# Reshaping a minibinder for a hydrogenase maturation protease

The target is a bacterial hydrogenase maturation protease, an enzyme that trims a hydrogenase subunit during assembly.

Target sequence: MMKTLILGYGNTLRKDDGLGVTAIEALSATALPADVEVLSRHQLSPELSARLSQVKQAIFIDVTLIANGELLGRIKTRELHPRTTQPSGITHHFDPETLLAMAETLYGHAPQATLFSVTANDFGLGEGLSPEVTRALPVLIERIKEYLFALPQN

The binder, an 89-residue helical miniprotein, starts as: RRERRREARRIVGEIEPLLRRFLRERTPEAFKRFAREAKRLLSGDPRLQRAFLRMFTAFARLGRVPGPRERKREARRILREMLELYERQ

Co-folded model of the target and the binder:
């Protein structure tokens, strides 16, 4: 019985935009419950909606642009809901809310979903996370794992 | 290749009546029905299905376009864009 999908996404060739993928690599190196699957992607794609429709919970991992008054490397969490917030037209880059809406509409089920994100501002060409984002990573992994152990069993 | 393009146009033409039915009702339930039926018709062509999914937000927002003439024009534009997206894949 698959209960949880953890999905980290981003472009590892764009510095801090590689956080989501890097977090999945780190999580994969730790002990995870048998009913947790981890997955990384360069970017979110519409086919993931079918995958999301098959789990009870989803955790998305990404970076977010630093807001006024925030420090770099700050870990944030946000509950996600199915919504179509993206503009009318061709969708080239899907956000998690749209994938959840597609899961619900096309397959009849969207998981409970949470976004874990880290504030960042370095998206230049190149590999590697900035010092602030790198320092946040172990704390991020711990918070995700604490969240996993707090989730309902059924 | 030209045969596949002809087939894609035929299938998209079958979607247009489903879309018109949705646009008469314009409820969330009607959109859900449209989306599932359209996906089913496209099940045999993964590239066309992908094009449909990339237009999902555009289809979802059609019920909010004011005026029946504007909705009809927008619906046709979305279907044309879907075919163009398919052809570029």

The target's site combines helical residues, including P46, E47, M102, T105, L106 and Y107, with a loop running through T84 to F94. Every structure and binding outcome here comes from computation, and none from experiment. Each round makes replacements in the template, the best design so far, and is compared with it.

## F to A at position 56

What happens when a ring on binder helix 3 shrinks to a methyl group? F to A at position 56 is predicted to destabilize the complex severely. F56 rests against the target's M102, T105 and L106, whereas the A56 variant finds no reliable pose. Alanine probably leaves this largely hydrophobic patch uncovered. The template stays.

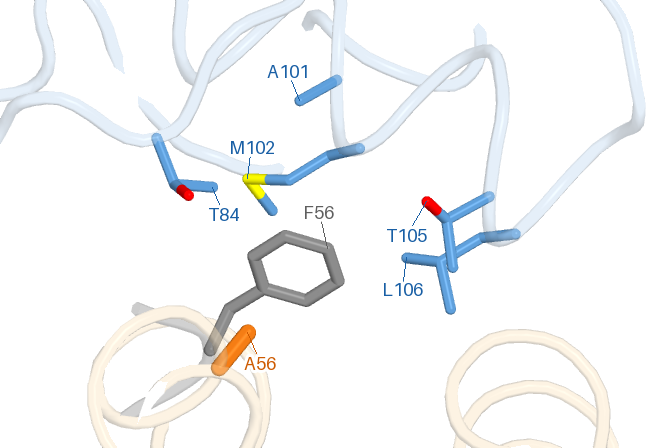
F to A at position 56, overlaid on the template's pose near M102, T105 and L106, with the old side chain gray, the new one orange and target residues blue. Each close-up shows one of several predicted models, with close polar atoms joined by dashes; the description keeps to bonds found in a majority of the models.

## R to L at position 61

Can leucine stand in for arginine further along helix 3? R to L at position 61 brings a large predicted loss. R61 lies against target S88, and with leucine the binder cannot be placed with confidence. A shorter, branched side chain may suit this polar loop poorly. We keep arginine.

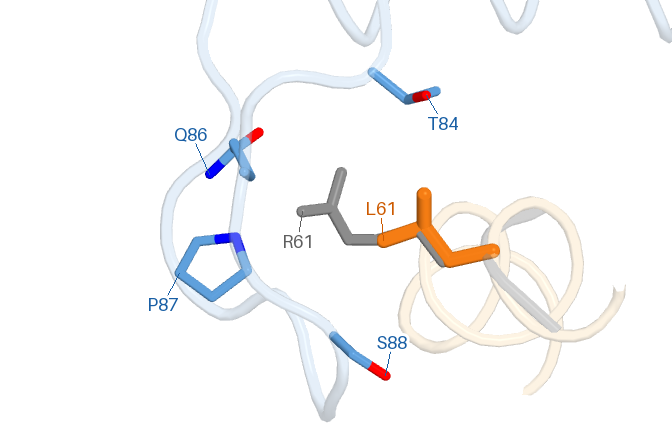
R to L at position 61, overlaid on the template's pose near Q86, P87 and S88.

## K to H at position 39

How does histidine fare on helix 2? With K to H at position 39, the design is predicted to bind more tightly. K39 touches the target's L106 and Y107 and hydrogen-bonds to Y107. H39 keeps the packing without that bond, so perhaps its compact ring fits these neighbours better than a flexible chain. This becomes the template.

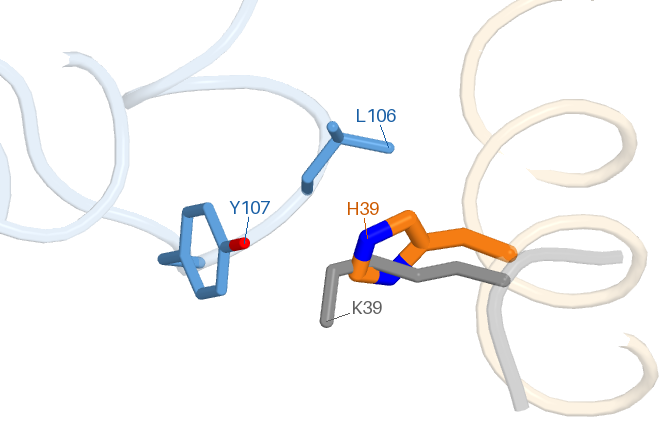
K to H at position 39, beside L106 and Y107.

## R to M at position 36, F to L at position 56

What do methionine and leucine do together? R to M at position 36 with F to L at position 56 is predicted to diminish binding sharply. In the template, R36 hydrogen-bonds to the backbone of target T105, while F56 meets T84, A101, M102, T105 and L106. The variant has no dependable pose. Losing the bond, the ring or both could be responsible, and neither replacement is kept.

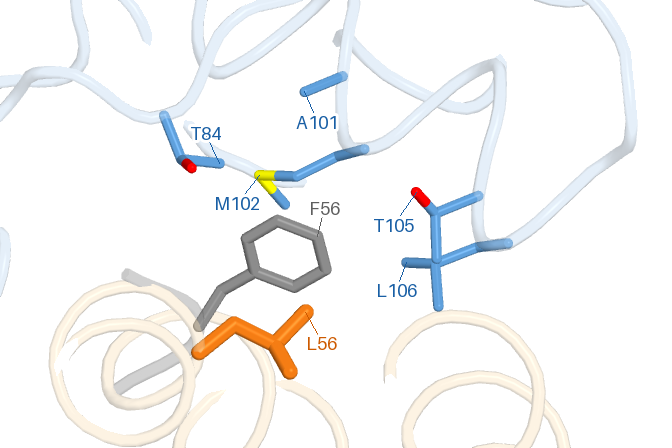
F to L at position 56, overlaid on the template's pose near M102, T105 and L106.

## F to Q at position 56

Can a polar side chain take the ring's place? F to Q at position 56 gives a steep predicted loss. The packing of F56 around target M102 and L106 gives way to an uncertain pose. Glutamine offers length, but probably too little broad, nonpolar surface. F56 remains.

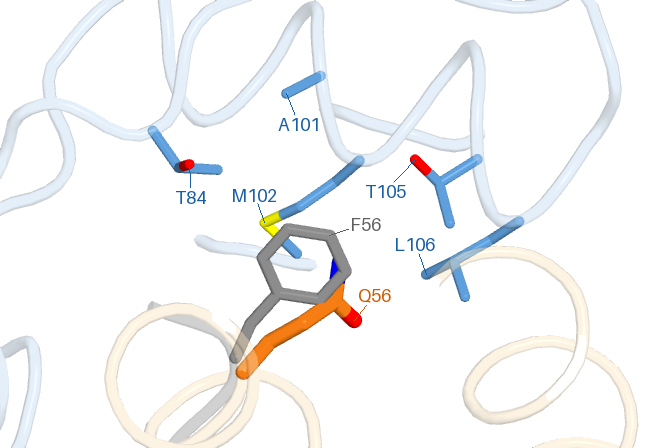
F to Q at position 56, overlaid on the template's pose near M102, T105 and L106.

## A to I at position 35, F to V at position 56

What if one side chain grows while another shrinks? A to I at position 35 plus F to V at position 56 is predicted to destabilize the complex greatly. I35 packs against target L106, which alanine only grazed, but V56 retains just M102 from the ring's patch. The binder shifts, losing its R36 bond to T105 and its M55 contact with I90. The smaller residue at 56 is a plausible but unisolated cause. Both are dropped.

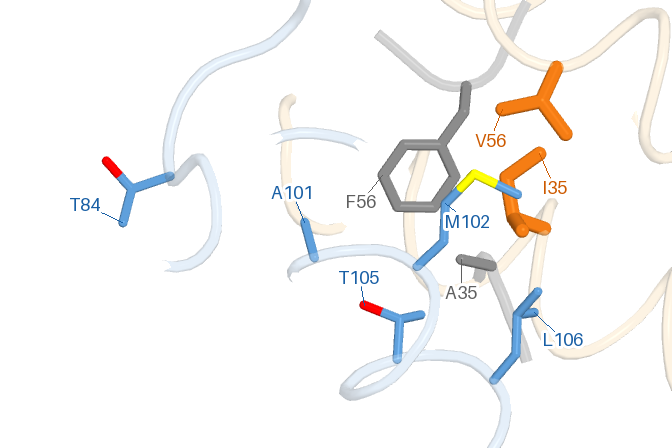
F to V at position 56 and A to I at position 35, near M102, T105 and L106.

## P to L at position 28, R to M at position 54

How do hydrophobic replacements on helices 2 and 3 combine? P to L at position 28 with R to M at position 54 is predicted to boost binding. L28 reaches target T84, where proline had no lasting contact. M54 gives up arginine's hydrogen bonds to T91, keeps F94 and adds P46. Extra nonpolar packing may outweigh the lost bonds, though neither replacement can claim the credit alone. Both enter the template.

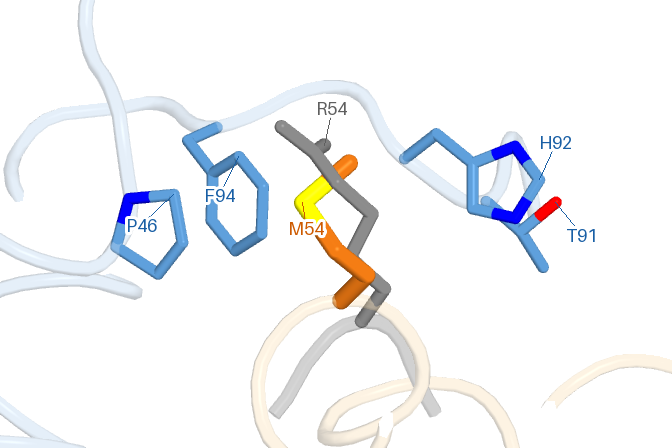
R to M at position 54, among P46, T91, H92 and F94.

## R to V at position 50, R to D at position 61

What follows from exchanging a pair of arginines on helix 3? With R to V at position 50 and R to D at position 61, the design is predicted to bind more weakly. V50 loses the salt bridge to target E47. D61 only brushes T85 and Q86, whereas R61 packed against T85 and G89 and bonded to the Q86 backbone. Either loss could matter, and the template is unchanged.

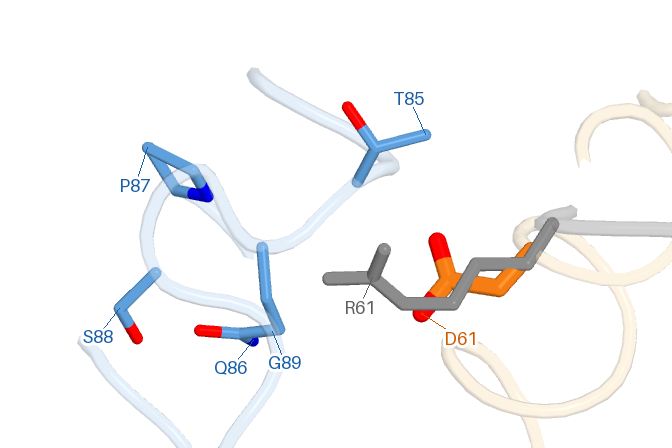
R to D at position 61, beside T85, Q86 and G89.

## R to E at position 61

Does reversing this charge matter on its own? R to E at position 61 leaves predicted binding about level. E61 loses target G89 but preserves the T85 contact and a bond to the Q86 backbone, while binder T57 gains contact with Q86. Positive charge seems dispensable here. Without a gain, R61 stays.

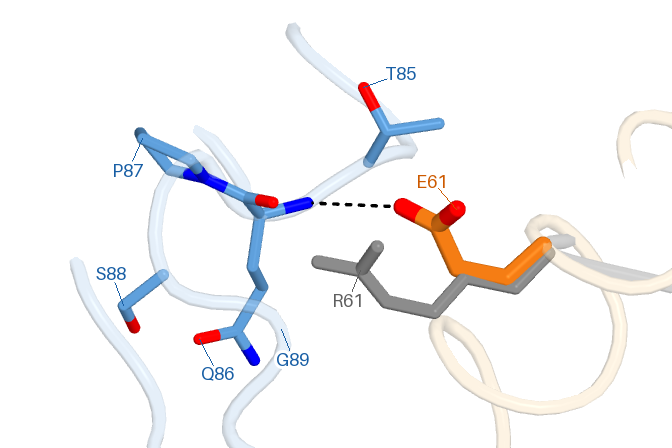
R to E at position 61, beside T85, Q86 and G89.

## R to M at position 61

And with no charge at all? R to M at position 61 makes little predicted difference. M61 holds on to target T85 but loses G89 and the Q86 bond, and binder T57 again meets Q86. Arginine, glutamate and methionine share a long, flexible stem, which may matter more than the tip, although leucine was tested on an earlier template. We retain R61.

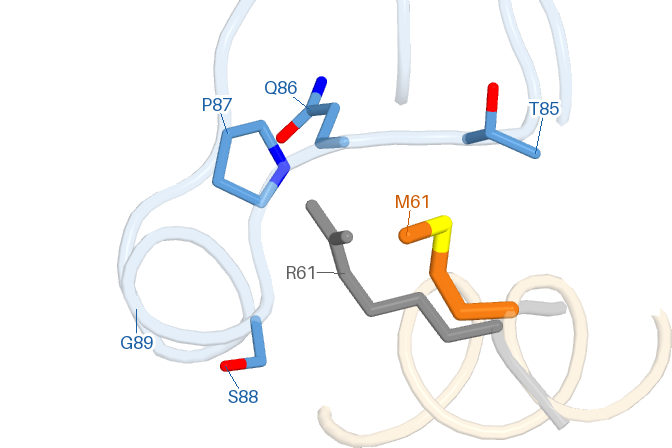
R to M at position 61, beside T85, Q86 and G89.

## F to W at position 56

What does a larger ring do? F to W at position 56 is predicted to stabilize the complex. W56 keeps the target's M102, T105 and L106, trades A101 for T84 and hydrogen-bonds to the T84 backbone, while binder A60 loses touch with T84. The indole probably helps by pairing a broad hydrophobic face with an NH donor that phenylalanine lacks. W56 joins the template.

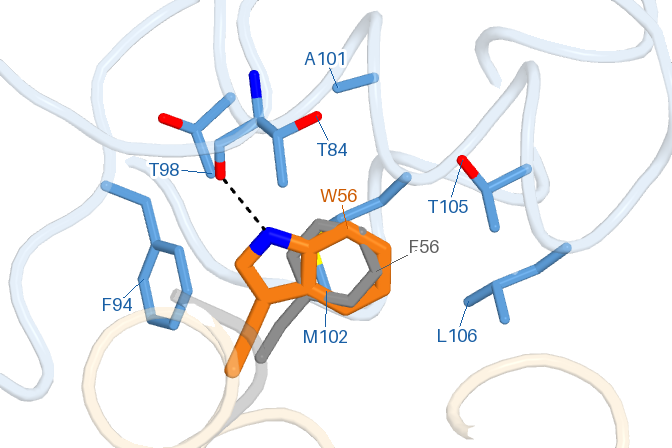
F to W at position 56, among T84, M102, T105 and L106.

## A to F at position 60

Is there room for another ring one helical turn away? A to F at position 60 yields no clear predicted change. A60 skims target T84 and T85, while F60 packs against T84. However, binder L28 and F31 lose T84, and W56 bonds to that residue without its former backbone link. The ring seems merely to displace existing contacts, and is not adopted.

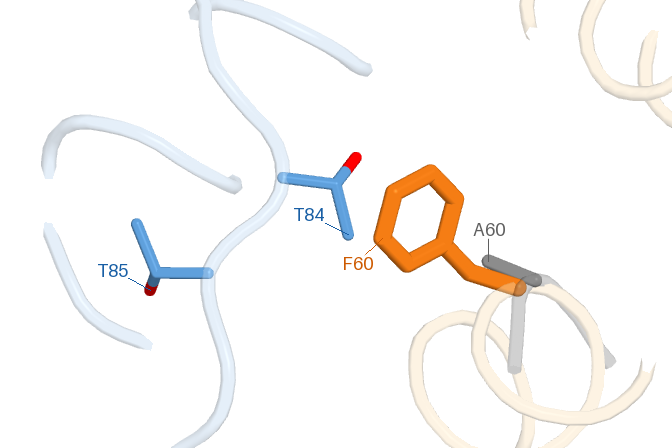
A to F at position 60, beside T84 and T85.

## T to F at position 57

How about a ring right next to W56? T to F at position 57 is predicted to bind about as tightly as the template. Threonine hardly reaches target Q86, whereas F57 meets Q86, T91, F94 and T98. Meanwhile, binder R61 loses its bonds to the Q86 and S88 backbone, and R36 swaps packing on T105 for a backbone bond. Gains and losses may cancel. T57 stays.

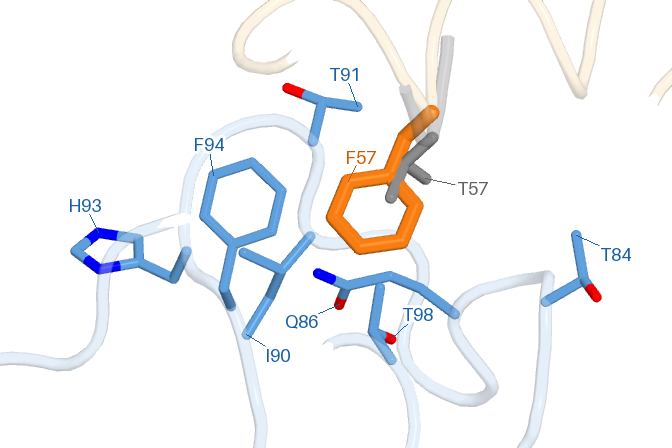
T to F at position 57, among Q86, T91, F94 and T98.

## M to Q at position 54, W to F at position 56

What if position 54 turns polar as phenylalanine returns? M to Q at position 54 with W to F at position 56 produces a predicted loss. Q54 gains a backbone-to-backbone bond with target T91 but abandons P46, H92 and F94. F56 lacks tryptophan's T84 bond and L106 contact, and binder L28 and F31 also release T84. New contacts elsewhere, including M55 with I90, apparently fail to compensate. The result agrees with the earlier preference for tryptophan but leaves glutamine's share unclear. Neither is carried forward.

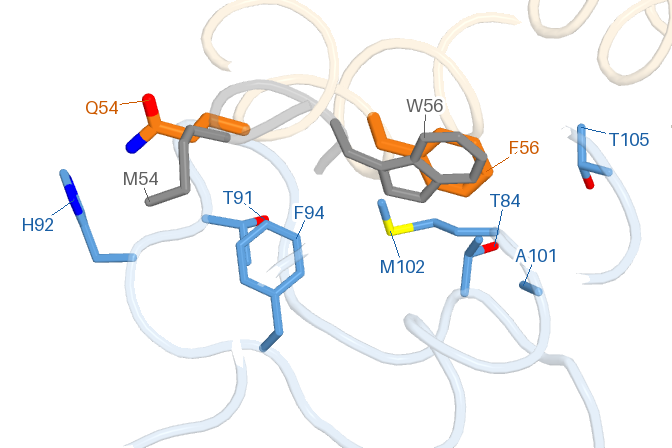
W to F at position 56 and M to Q at position 54, near T84, T91, F94 and M102.

## L to M at position 28

Does the shape of this helix 2 side chain matter? L to M at position 28 is essentially neutral in the predictions. Both residues pack against target T84, suggesting that either shape serves. Binder R61 loses its S88 bond and G89 contact with little apparent cost. The template keeps L28.

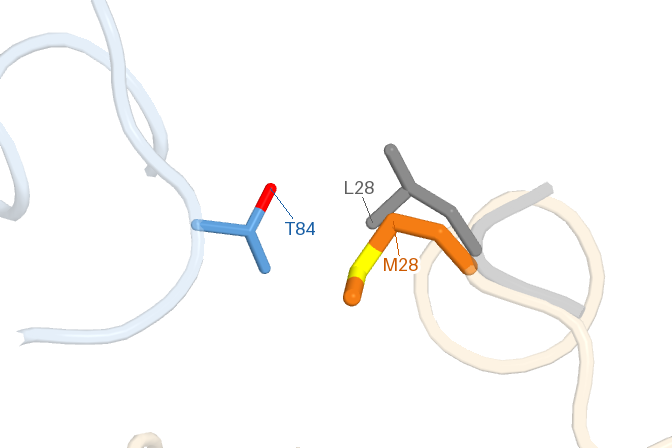
L to M at position 28, beside T84.

## What this target wants

The best design comes from round 11 and carries L28, H39, M54 and W56. It has a confidently modelled interface and is predicted to bind far more tightly than the starting design.

Final sequence: RRERRREARRIVGEIEPLLRRFLRERTLEAFKRFAREAHRLLSGDPRLQRAFLMMWTAFARLGRVPGPRERKREARRILREMLELYERQ

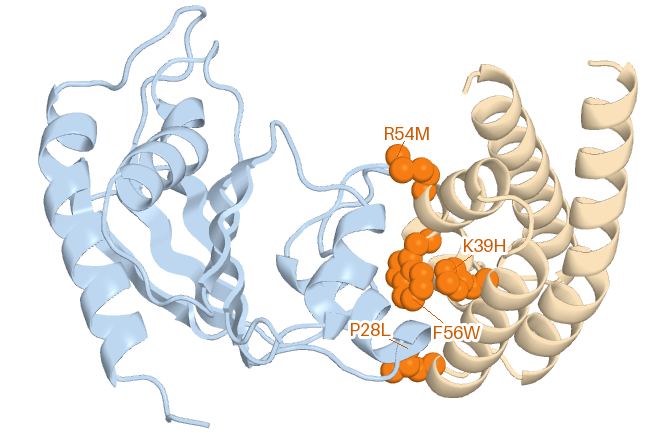
The final complex, with the target pale blue, the binder pale orange and side chains that differ from the start as orange spheres.

Above all, the predictions favor a large aromatic at binder position 56, preferably tryptophan, covering the target's M102, T105 and L106 and bonding to the T84 backbone. They also favor histidine at 39, against L106 and Y107, with a hydrogen bond to Y107 in the final model. Hydrophobic residues at 28 and 54 are favored as a pair: leucine or methionine against T84, and methionine against P46, H92 and F94.

The favored design also keeps R50 opposite E47 and R36 against T105, though neither was tested alone. Position 61 tolerates long, flexible side chains of any charge along the target's loop.

The predictions argue against small or nonaromatic residues at 56 and caution against leucine at 61. Extra rings at 57 or 60 bring no predicted benefit, probably because their new contacts come at the expense of existing ones.